The target is an anti-sigma factor from Actinomycetota.

Target sequence: MSPSSPVTADRTEVEFPASAGFRHVGMLVLGGVASRFELPLDRVDDLLLAVESVLLQETPASTIRLEAKAAPTGLRVVLGSFSAATLADPSLRRVLDRLVDEIVDRPGGDETAIELFVAAAYRDGA

Starting nanobody binder, numbered sequentially along the chain: QVQLQESGGGLVQAGGSLRLSCAVSGSSVSIGAADWYRQAPGKQRELVASLSYYDSTYYADSVKGRFTITRDNAKNTVYLQMNSLKPEDTAVYYCHALLLSTSTGRLVDIYWGQGTQVTVSS

Predicted complex (target, then binder):
Amino acid sequence: MSPSSPVTADRTEVEFPASAGFRHVGMLVLGGVASRFELPLDRVDDLLLAVESVLLQETPASTIRLEAKAAPTGLRVVLGSFSAATLADPSLRRVLDRLVDEIVDRPGGDETAIELFVAAAYRDGA
Amino acid sequence: QVQLQESGGGLVQAGGSLRLSCAVSGSSVSIGAADWYRQAPGKQRELVASLSYYDSTYYADSVKGRFTITRDNAKNTVYLQMNSLKPEDTAVYYCHALLLSTSTGRLVDIYWGQGTQVTVSS
Repeated sequence: MSPSSPVTADRTEVEFPASAGFRHVGMLVLGGVASRFELPLDRVDDLLLAVESVLLQETPASTIRLEAKAAPTGLRVVLGSFSAATLADPSLRRVLDRLVDEIVDRPGGDETAIELFVAAAYRDGA
Repeated sequence: QVQLQESGGGLVQAGGSLRLSCAVSGSSVSIGAADWYRQAPGKQRELVASLSYYDSTYYADSVKGRFTITRDNAKNTVYLQMNSLKPEDTAVYYCHALLLSTSTGRLVDIYWGQGTQVTVSS
């Protein structure tokens, strides 16, 4: 396992093995990134659950790529290393739609990615 | 209904200044928090500055000390003051506004601006 880039104050990139024993690494990185800003704990928990739901999906890739950026306005995560078919699964999408505020599909050359965002604010009527 | 207006872009010489504005119209919402992103040709969109609900700020390292994000609640507007501009600041700038209900204070929507071009000549 090799880190793909150095950690910065406004952005974290990590790459870790896709095996089940390493998937918690992504969750720990997100927790650490989120703690540097005034993000409501429930919003952070929602994003962590959304990211976990993606990380539980099967992938033929040997590593999973995760990019996280936290700001006072919210937390944004990009997850790569999953197929477009996997990311399009209706059950997964229903979970993500309930948990996060923005979902963006990022078509990228050899790698499909999904971008998730939670705002640092509670939804009206939730 | 709810409308977001970005303005203030344009062409400026290196070392100059511009002020970008992101204003929301509509009596039922206010801007609670906002980000400015930018995207240069051939590059990924990057976060430039953020302003939280409590006026906490964040700036990318490449703009610290030169850019300032502020809010005018009476005008429902967020500004990005850009000083000491460099050619590498050339990009389309996007406002990312987090809108609150004026009646409950809770998040009701998130809007992306259409983008405003900033071009810094050397």

Every structure and every effect on binding described here comes from computation, not experiment.

## Mutant 1: Leu107

The binder's Leu107, in CDR3, makes backbone hydrogen bonds with target Tyr122 and Asp124 and rests against Arg123. Does the binder bind better with arginine in place of Leu107?

Prediction: No, worse, so the starting design stays. The mutant has no reliable placement on the target. A nonpolar side chain may better support this backbone pairing.

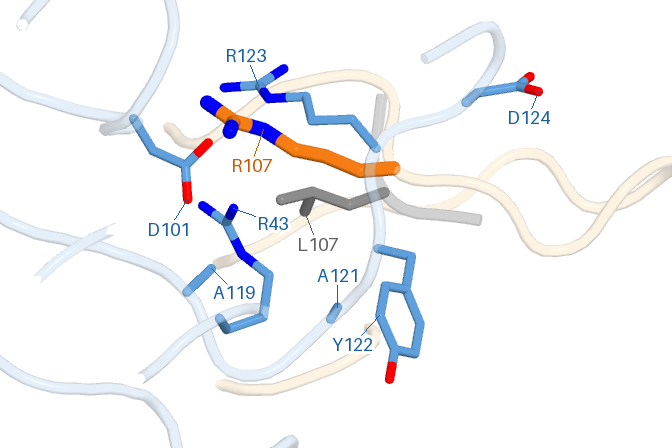
Arginine (orange) in place of Leu107 (gray), overlaid on the earlier pose, with target residues including Tyr122, Arg123 and Asp124 in blue. In every panel, a dashed line is a polar contact in that particular model; some don't hold up in repeat predictions, and the text doesn't count them.

## Mutant 2: Arg106

The binder's Arg106, in CDR3, lies against target Arg123 and Asp124. With methionine in place of Arg106, does binding go down?

Prediction: Yes, it drops sharply, and no dependable complex emerges. Methionine lacks the positive charge that probably complements the target's Asp124.

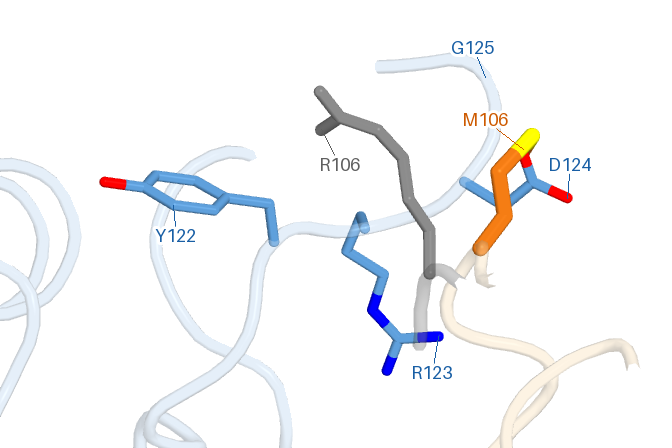
Methionine in place of Arg106, overlaid on the earlier pose beside target Tyr122, Arg123 and Asp124.

## Mutant 3: Ala33

The binder's Ala33, in CDR1, only grazes target Thr73. Is binding enhanced by glycine in place of Ala33?

Prediction: Yes, enhanced, and this becomes the best design so far. Gly33 still grazes Thr73, while binder Tyr53 loses its contact with target Ala121. The contacts do not explain the gain, though glycine may let the loop settle more comfortably.

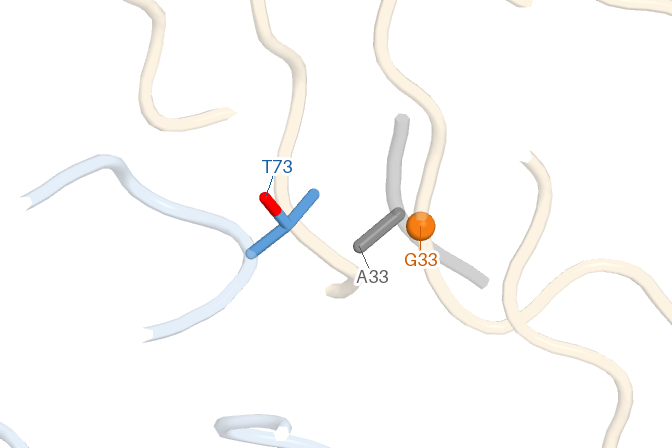
Glycine in place of Ala33, near target Thr73.

## Mutant 4: His96

The binder's His96, at the base of CDR3, hydrogen-bonds to target Glu102 and sits against both it and Phe117. Is glutamate in place of His96 enhancing, neutral or detrimental for affinity?

Prediction: Strongly detrimental, leaving the binding mode uncertain. Glutamate probably sets a repelling negative charge where the target's Glu102 had a hydrogen-bond donor.

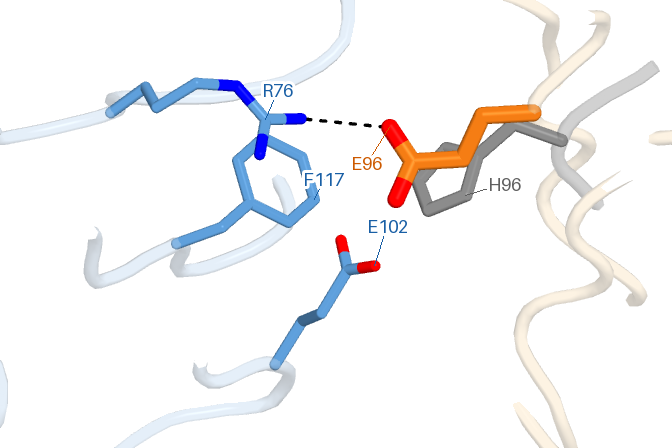
Glutamate in place of His96, with target Arg76, Glu102 and Phe117.

## Mutant 5: Ile110

The binder's Ile110, in CDR3, nestles against target Asp101, Glu102 and Phe117. Is methionine in place of Ile110 harmful or helpful to the complex?

Prediction: Very harmful, with no convincing docked arrangement. Both residues are hydrophobic, so shape is the likely issue: long, flexible methionine may fit less well than a compact, branched side chain.

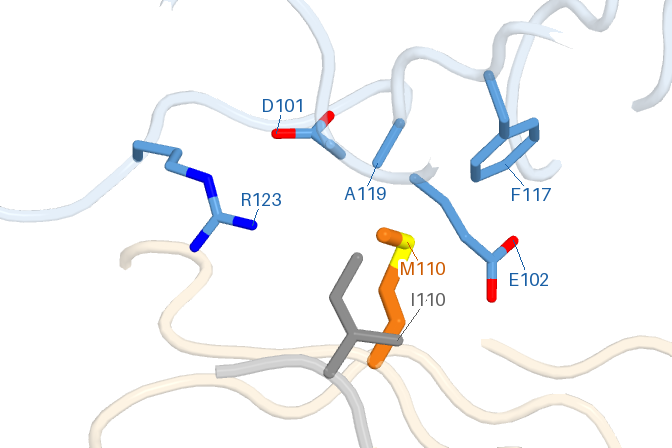
Methionine in place of Ile110, with target Asp101, Glu102 and Phe117.

## Mutant 6: His96

The binder's His96 still touches target Phe117 and hydrogen-bonds to Glu102. Does the binder bind better with leucine in place of His96?

Prediction: No, far worse, and its position on the target is unresolved. Leucine adds no charge, so repulsion cannot explain both losses here. Like charged glutamate, it lacks a ring and a side-chain hydrogen-bond donor, and either may matter.

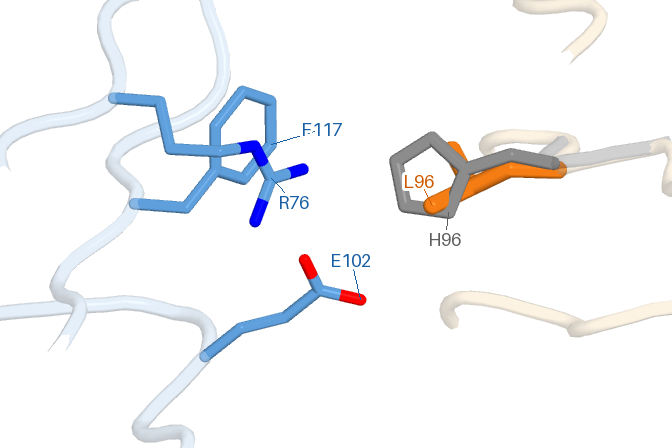
Leucine in place of His96, overlaid on the earlier pose beside target Arg76, Glu102 and Phe117.

## Mutant 7: Asp35, Ser52 and Leu100

The binder's Asp35 (CDR1) hydrogen-bonds to target Thr73, its Ser52 (CDR2) rests on target Pro72, and its Leu100 (CDR3) brushes target Ala121. With serine in place of Asp35, arginine in place of Ser52 and phenylalanine in place of Leu100, does binding go down?

Prediction: Yes, steeply, with no trustworthy structure. A lost hydrogen bond or added bulk could be responsible, but this mutant cannot separate the changes.

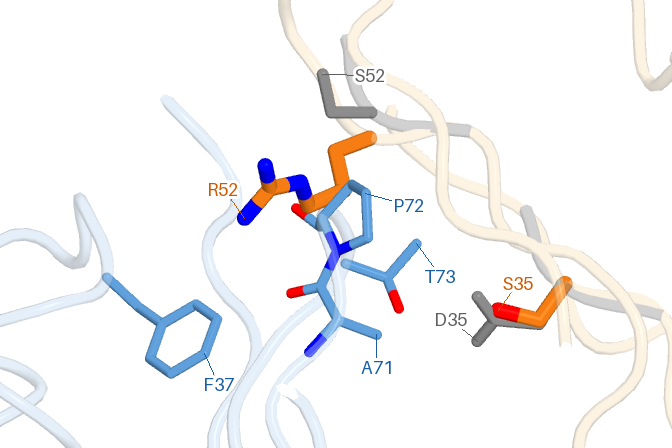
Arginine in place of Ser52 and serine in place of Asp35, overlaid on the earlier pose near target Pro72 and Thr73.

## Mutant 8: Asp35, Ser50 and Leu98

The binder's Asp35 and Ser50 (CDR2) hydrogen-bond to target Thr73, and Ser50 also meets target Pro72. Binder Leu98 (CDR3) lies against target Thr73 and Ala119. Is binding enhanced by tyrosine in place of Asp35, aspartate in place of Ser50 and valine in place of Leu98?

Prediction: No, greatly diminished, and the mutant cannot be placed reliably. Together the changes probably disrupt the fit around Thr73, though none can be blamed individually.

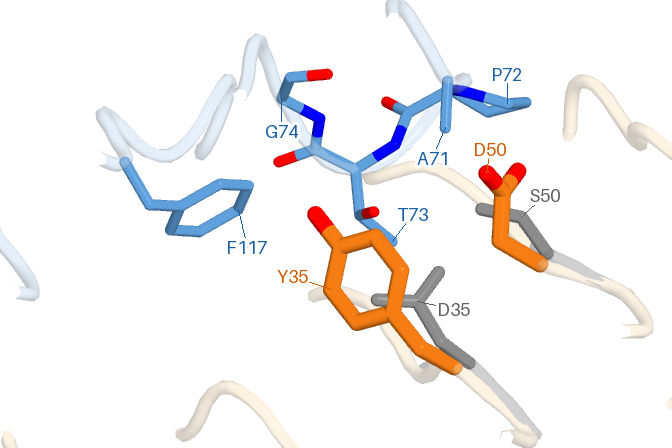
Tyrosine in place of Asp35 and aspartate in place of Ser50, overlaid on the earlier pose near target Pro72 and Thr73.

## Mutant 9: Ala34

The binder's Ala34, in CDR1, makes only glancing contact with target Thr73. Is leucine in place of Ala34 enhancing, neutral or detrimental for affinity?

Prediction: Strongly detrimental, with no clear binding mode. So faint a contact explains little; the larger side chain may disturb the nanobody's own packing.

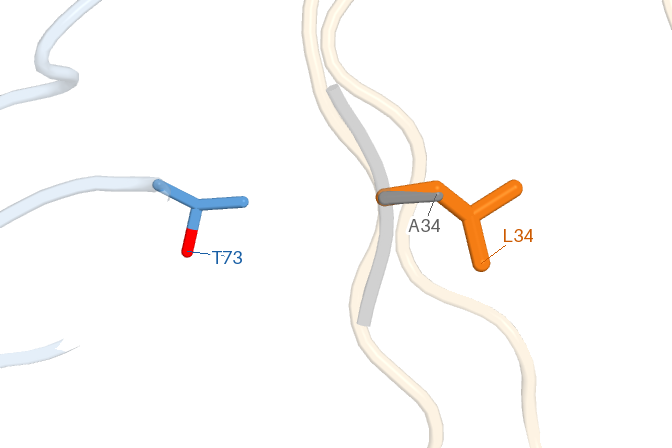
Leucine in place of Ala34, overlaid on the earlier pose near target Thr73.

## Mutant 10: Tyr53

In the best design so far, Tyr53 in CDR2 has no consistent contact with the target. Is isoleucine in place of Tyr53 harmful or helpful to the complex?

Prediction: Helpful, and the change is kept alongside Gly33. Ile53 settles against target Ala121, and binder Thr104 gains packing against target Asp124. A compact aliphatic group probably suits alanine's small nonpolar surface better than a bulky ring does.

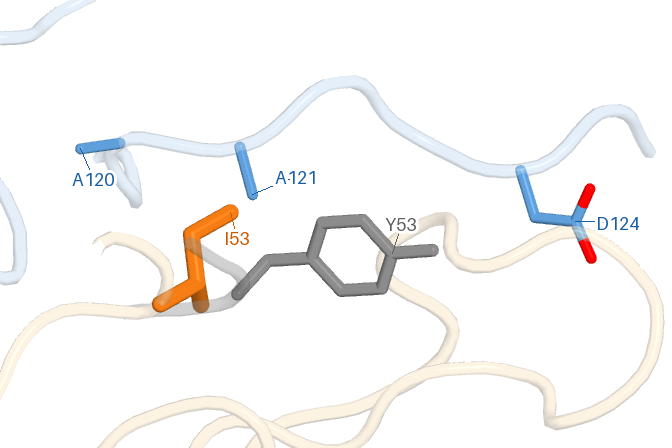
Isoleucine in place of Tyr53, with target Ala120, Ala121 and Asp124.

## Mutant 11: Ser52

The binder's Ser52 sits against target Pro72. With arginine in place of Ser52 as the only change, does binding go down?

Prediction: Yes, it falls a long way. The binder docks differently, with Arg52 forming a salt bridge to target Asp45 and touching Leu49. Arginine probably cannot fit beside Pro72, and a new salt bridge need not compensate for losing the original arrangement.

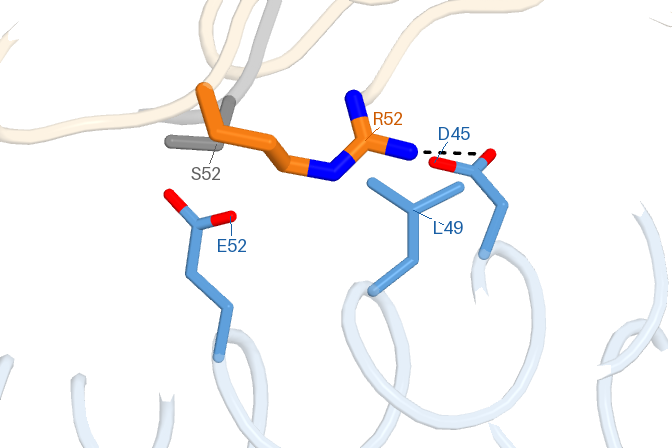
Arginine in place of Ser52 near target Asp45, Leu49 and Glu52, with the earlier binder overlaid on the mutant's pose.

## Mutant 12: Thr104

The binder's Thr104, in CDR3, touches and hydrogen-bonds to target Asp124. Is binding enhanced by arginine in place of Thr104?

Prediction: No, greatly diminished, with no well-defined complex. Although arginine could attract aspartate, this spot seems to depend on threonine's short reach and hydroxyl group.

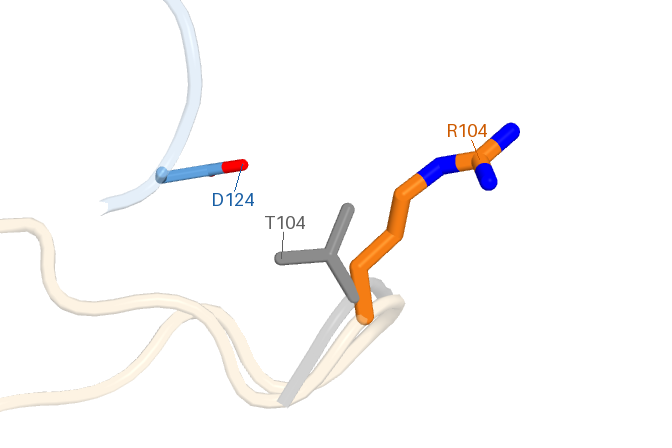
Arginine in place of Thr104, overlaid on the earlier pose beside target Asp124.

## Mutant 13: Leu51, Thr102 and Ile110

The binder's Leu51 (CDR2) skims target Thr73, its Thr102 (CDR3) has no lasting target contact, and its Ile110 meets target Asp101, Glu102 and Phe117. Does it bind better with isoleucine in place of Leu51, serine in place of Thr102 and valine in place of Ile110?

Prediction: Yes, better, and all three changes carry forward. Ile51 skims target Pro72 and Thr73, Ser102 remains without a steady partner, and Val110 keeps isoleucine's partners. Binder Leu98 now reaches target Phe117, and binder Leu107 reaches target Asp101 and Ala119. Meanwhile binder Ser50 loses its hydrogen bond to Thr73, and binder His96 its packing against Glu102. Smaller valine may let CDR3 sit closer, but no change can be credited alone.

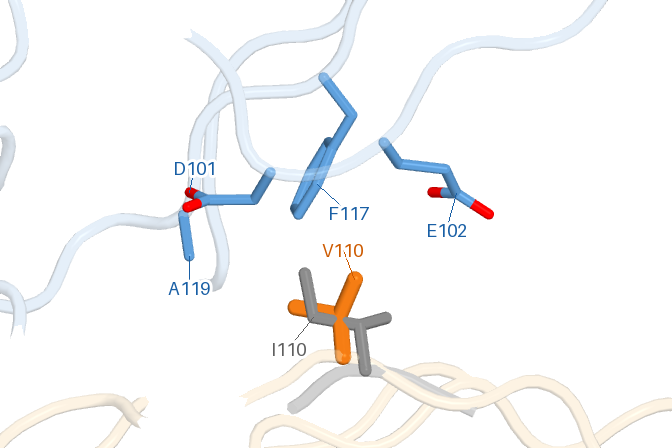
Valine in place of Ile110, with target Asp101, Glu102, Phe117 and Ala119.

## Mutant 14: Ser56

The binder's Ser56, in CDR2, hydrogen-bonds to target Glu38. Is phenylalanine in place of Ser56 enhancing, neutral or detrimental for affinity?

Prediction: Detrimental. Phe56 merely brushes target Pro72, probably a poor exchange for a hydroxyl that bonds to the Glu38 carboxylate.

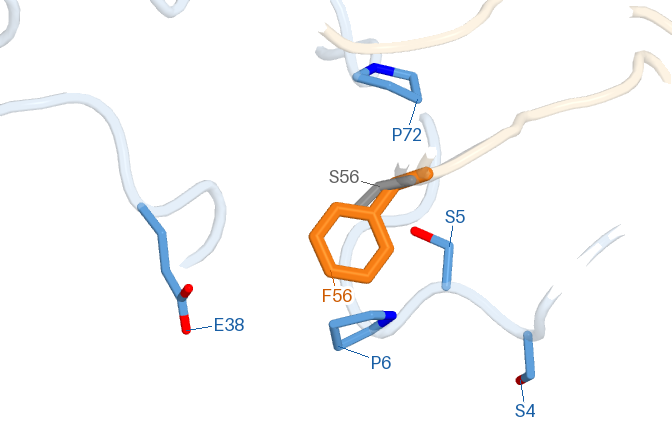
Phenylalanine in place of Ser56, with target Pro6, Glu38 and Pro72.

## Mutant 15: Ser52

In the best design so far, Ser52 hydrogen-bonds to target Glu38 as well as touching Pro72. Is threonine in place of Ser52 harmful or helpful to the complex?

Prediction: Harmful. Thr52 keeps the Pro72 contact but loses the hydrogen bond, and binder Leu107 stops resting against target Asp101. The extra methyl group may turn the hydroxyl away in a tight space.

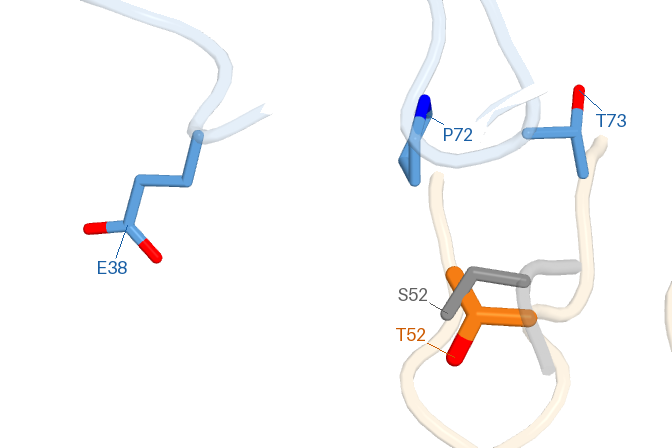
Threonine in place of Ser52, with target Glu38, Pro72 and Thr73.

## Mutant 16: Val108

The binder's Val108, in CDR3, leans on target Asp124. With phenylalanine in place of Val108, does binding go down?

Prediction: Yes, sharply, and no credible placement remains. The large ring may crowd the stretch where CDR3 pairs with the target's backbone.

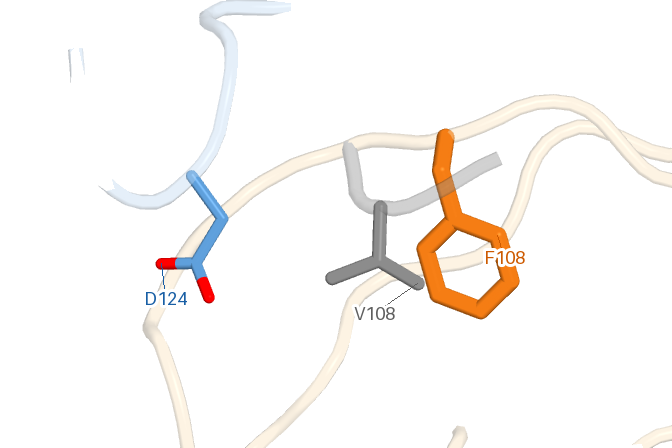
Phenylalanine in place of Val108, overlaid on the earlier pose beside target Asp124.

## Mutant 17: Leu107

The binder's Leu107 now touches target Asp101 and Ala119 while pairing with the backbone of Tyr122 and Asp124. Is binding enhanced by histidine in place of Leu107?

Prediction: No, diminished. His107 retains those contacts, adds a hydrogen bond to Asp101 and also meets target Ala121 and Arg123. The contacts do not explain the loss, but burying a polar ring may cost more than they return.

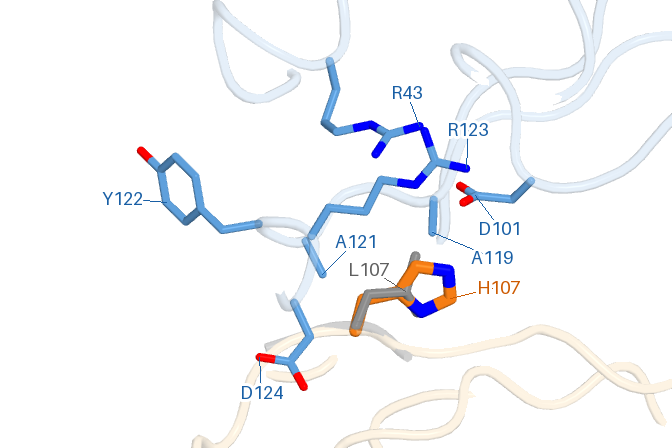
Histidine in place of Leu107, with target Asp101, Ala119, Tyr122 and Asp124.

## What this target wants

The best design overall is mutant 13, which differs from the start at Gly33, Ile51, Ile53, Ser102 and Val110. It is predicted to bind far better than the starting design, with moderate confidence in the modelled interface.

Its sequence: QVQLQESGGGLVQAGGSLRLSCAVSGSSVSIGGADWYRQAPGKQRELVASISIYDSTYYADSVKGRFTITRDNAKNTVYLQMNSLKPEDTAVYYCHALLLSSSTGRLVDVYWGQGTQVTVSS

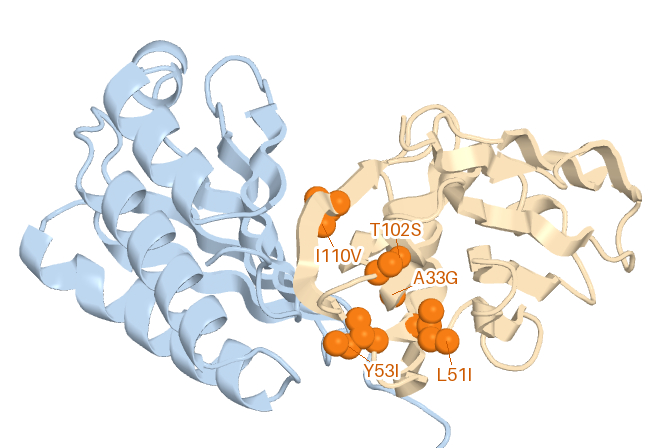
The whole final complex, with the target pale blue, the binder pale orange and the side chains that differ from the start as orange spheres.

The predictions favor a CDR3 that pairs with the backbone of target Tyr122 and Asp124. Along that stretch they prefer small, polar Thr104, positive Arg106, nonpolar Leu107 and compact Val108. On the target's strands, Glu102 takes hydrogen bonds from binder His96 and Trp112, while Phe117 is covered by binder His96, Leu98 and a beta-branched residue, valine or isoleucine, at position 110.

Around target Pro72 and Thr73, the modelled interface uses binder Asp35, Ser50, Ser52 and Tyr58, which also hydrogen-bonds to target Asp10. Serine is favored at binder positions 52 and 56 for bonding to target Glu38, isoleucine at 53 for meeting target Ala121, and very small residues at 33 and 34.

The predictions disfavor added bulk at binder positions 34, 52, 56, 104 and 108, polar or charged side chains at 107, methionine at 106 or 110, and glutamate or leucine at 96.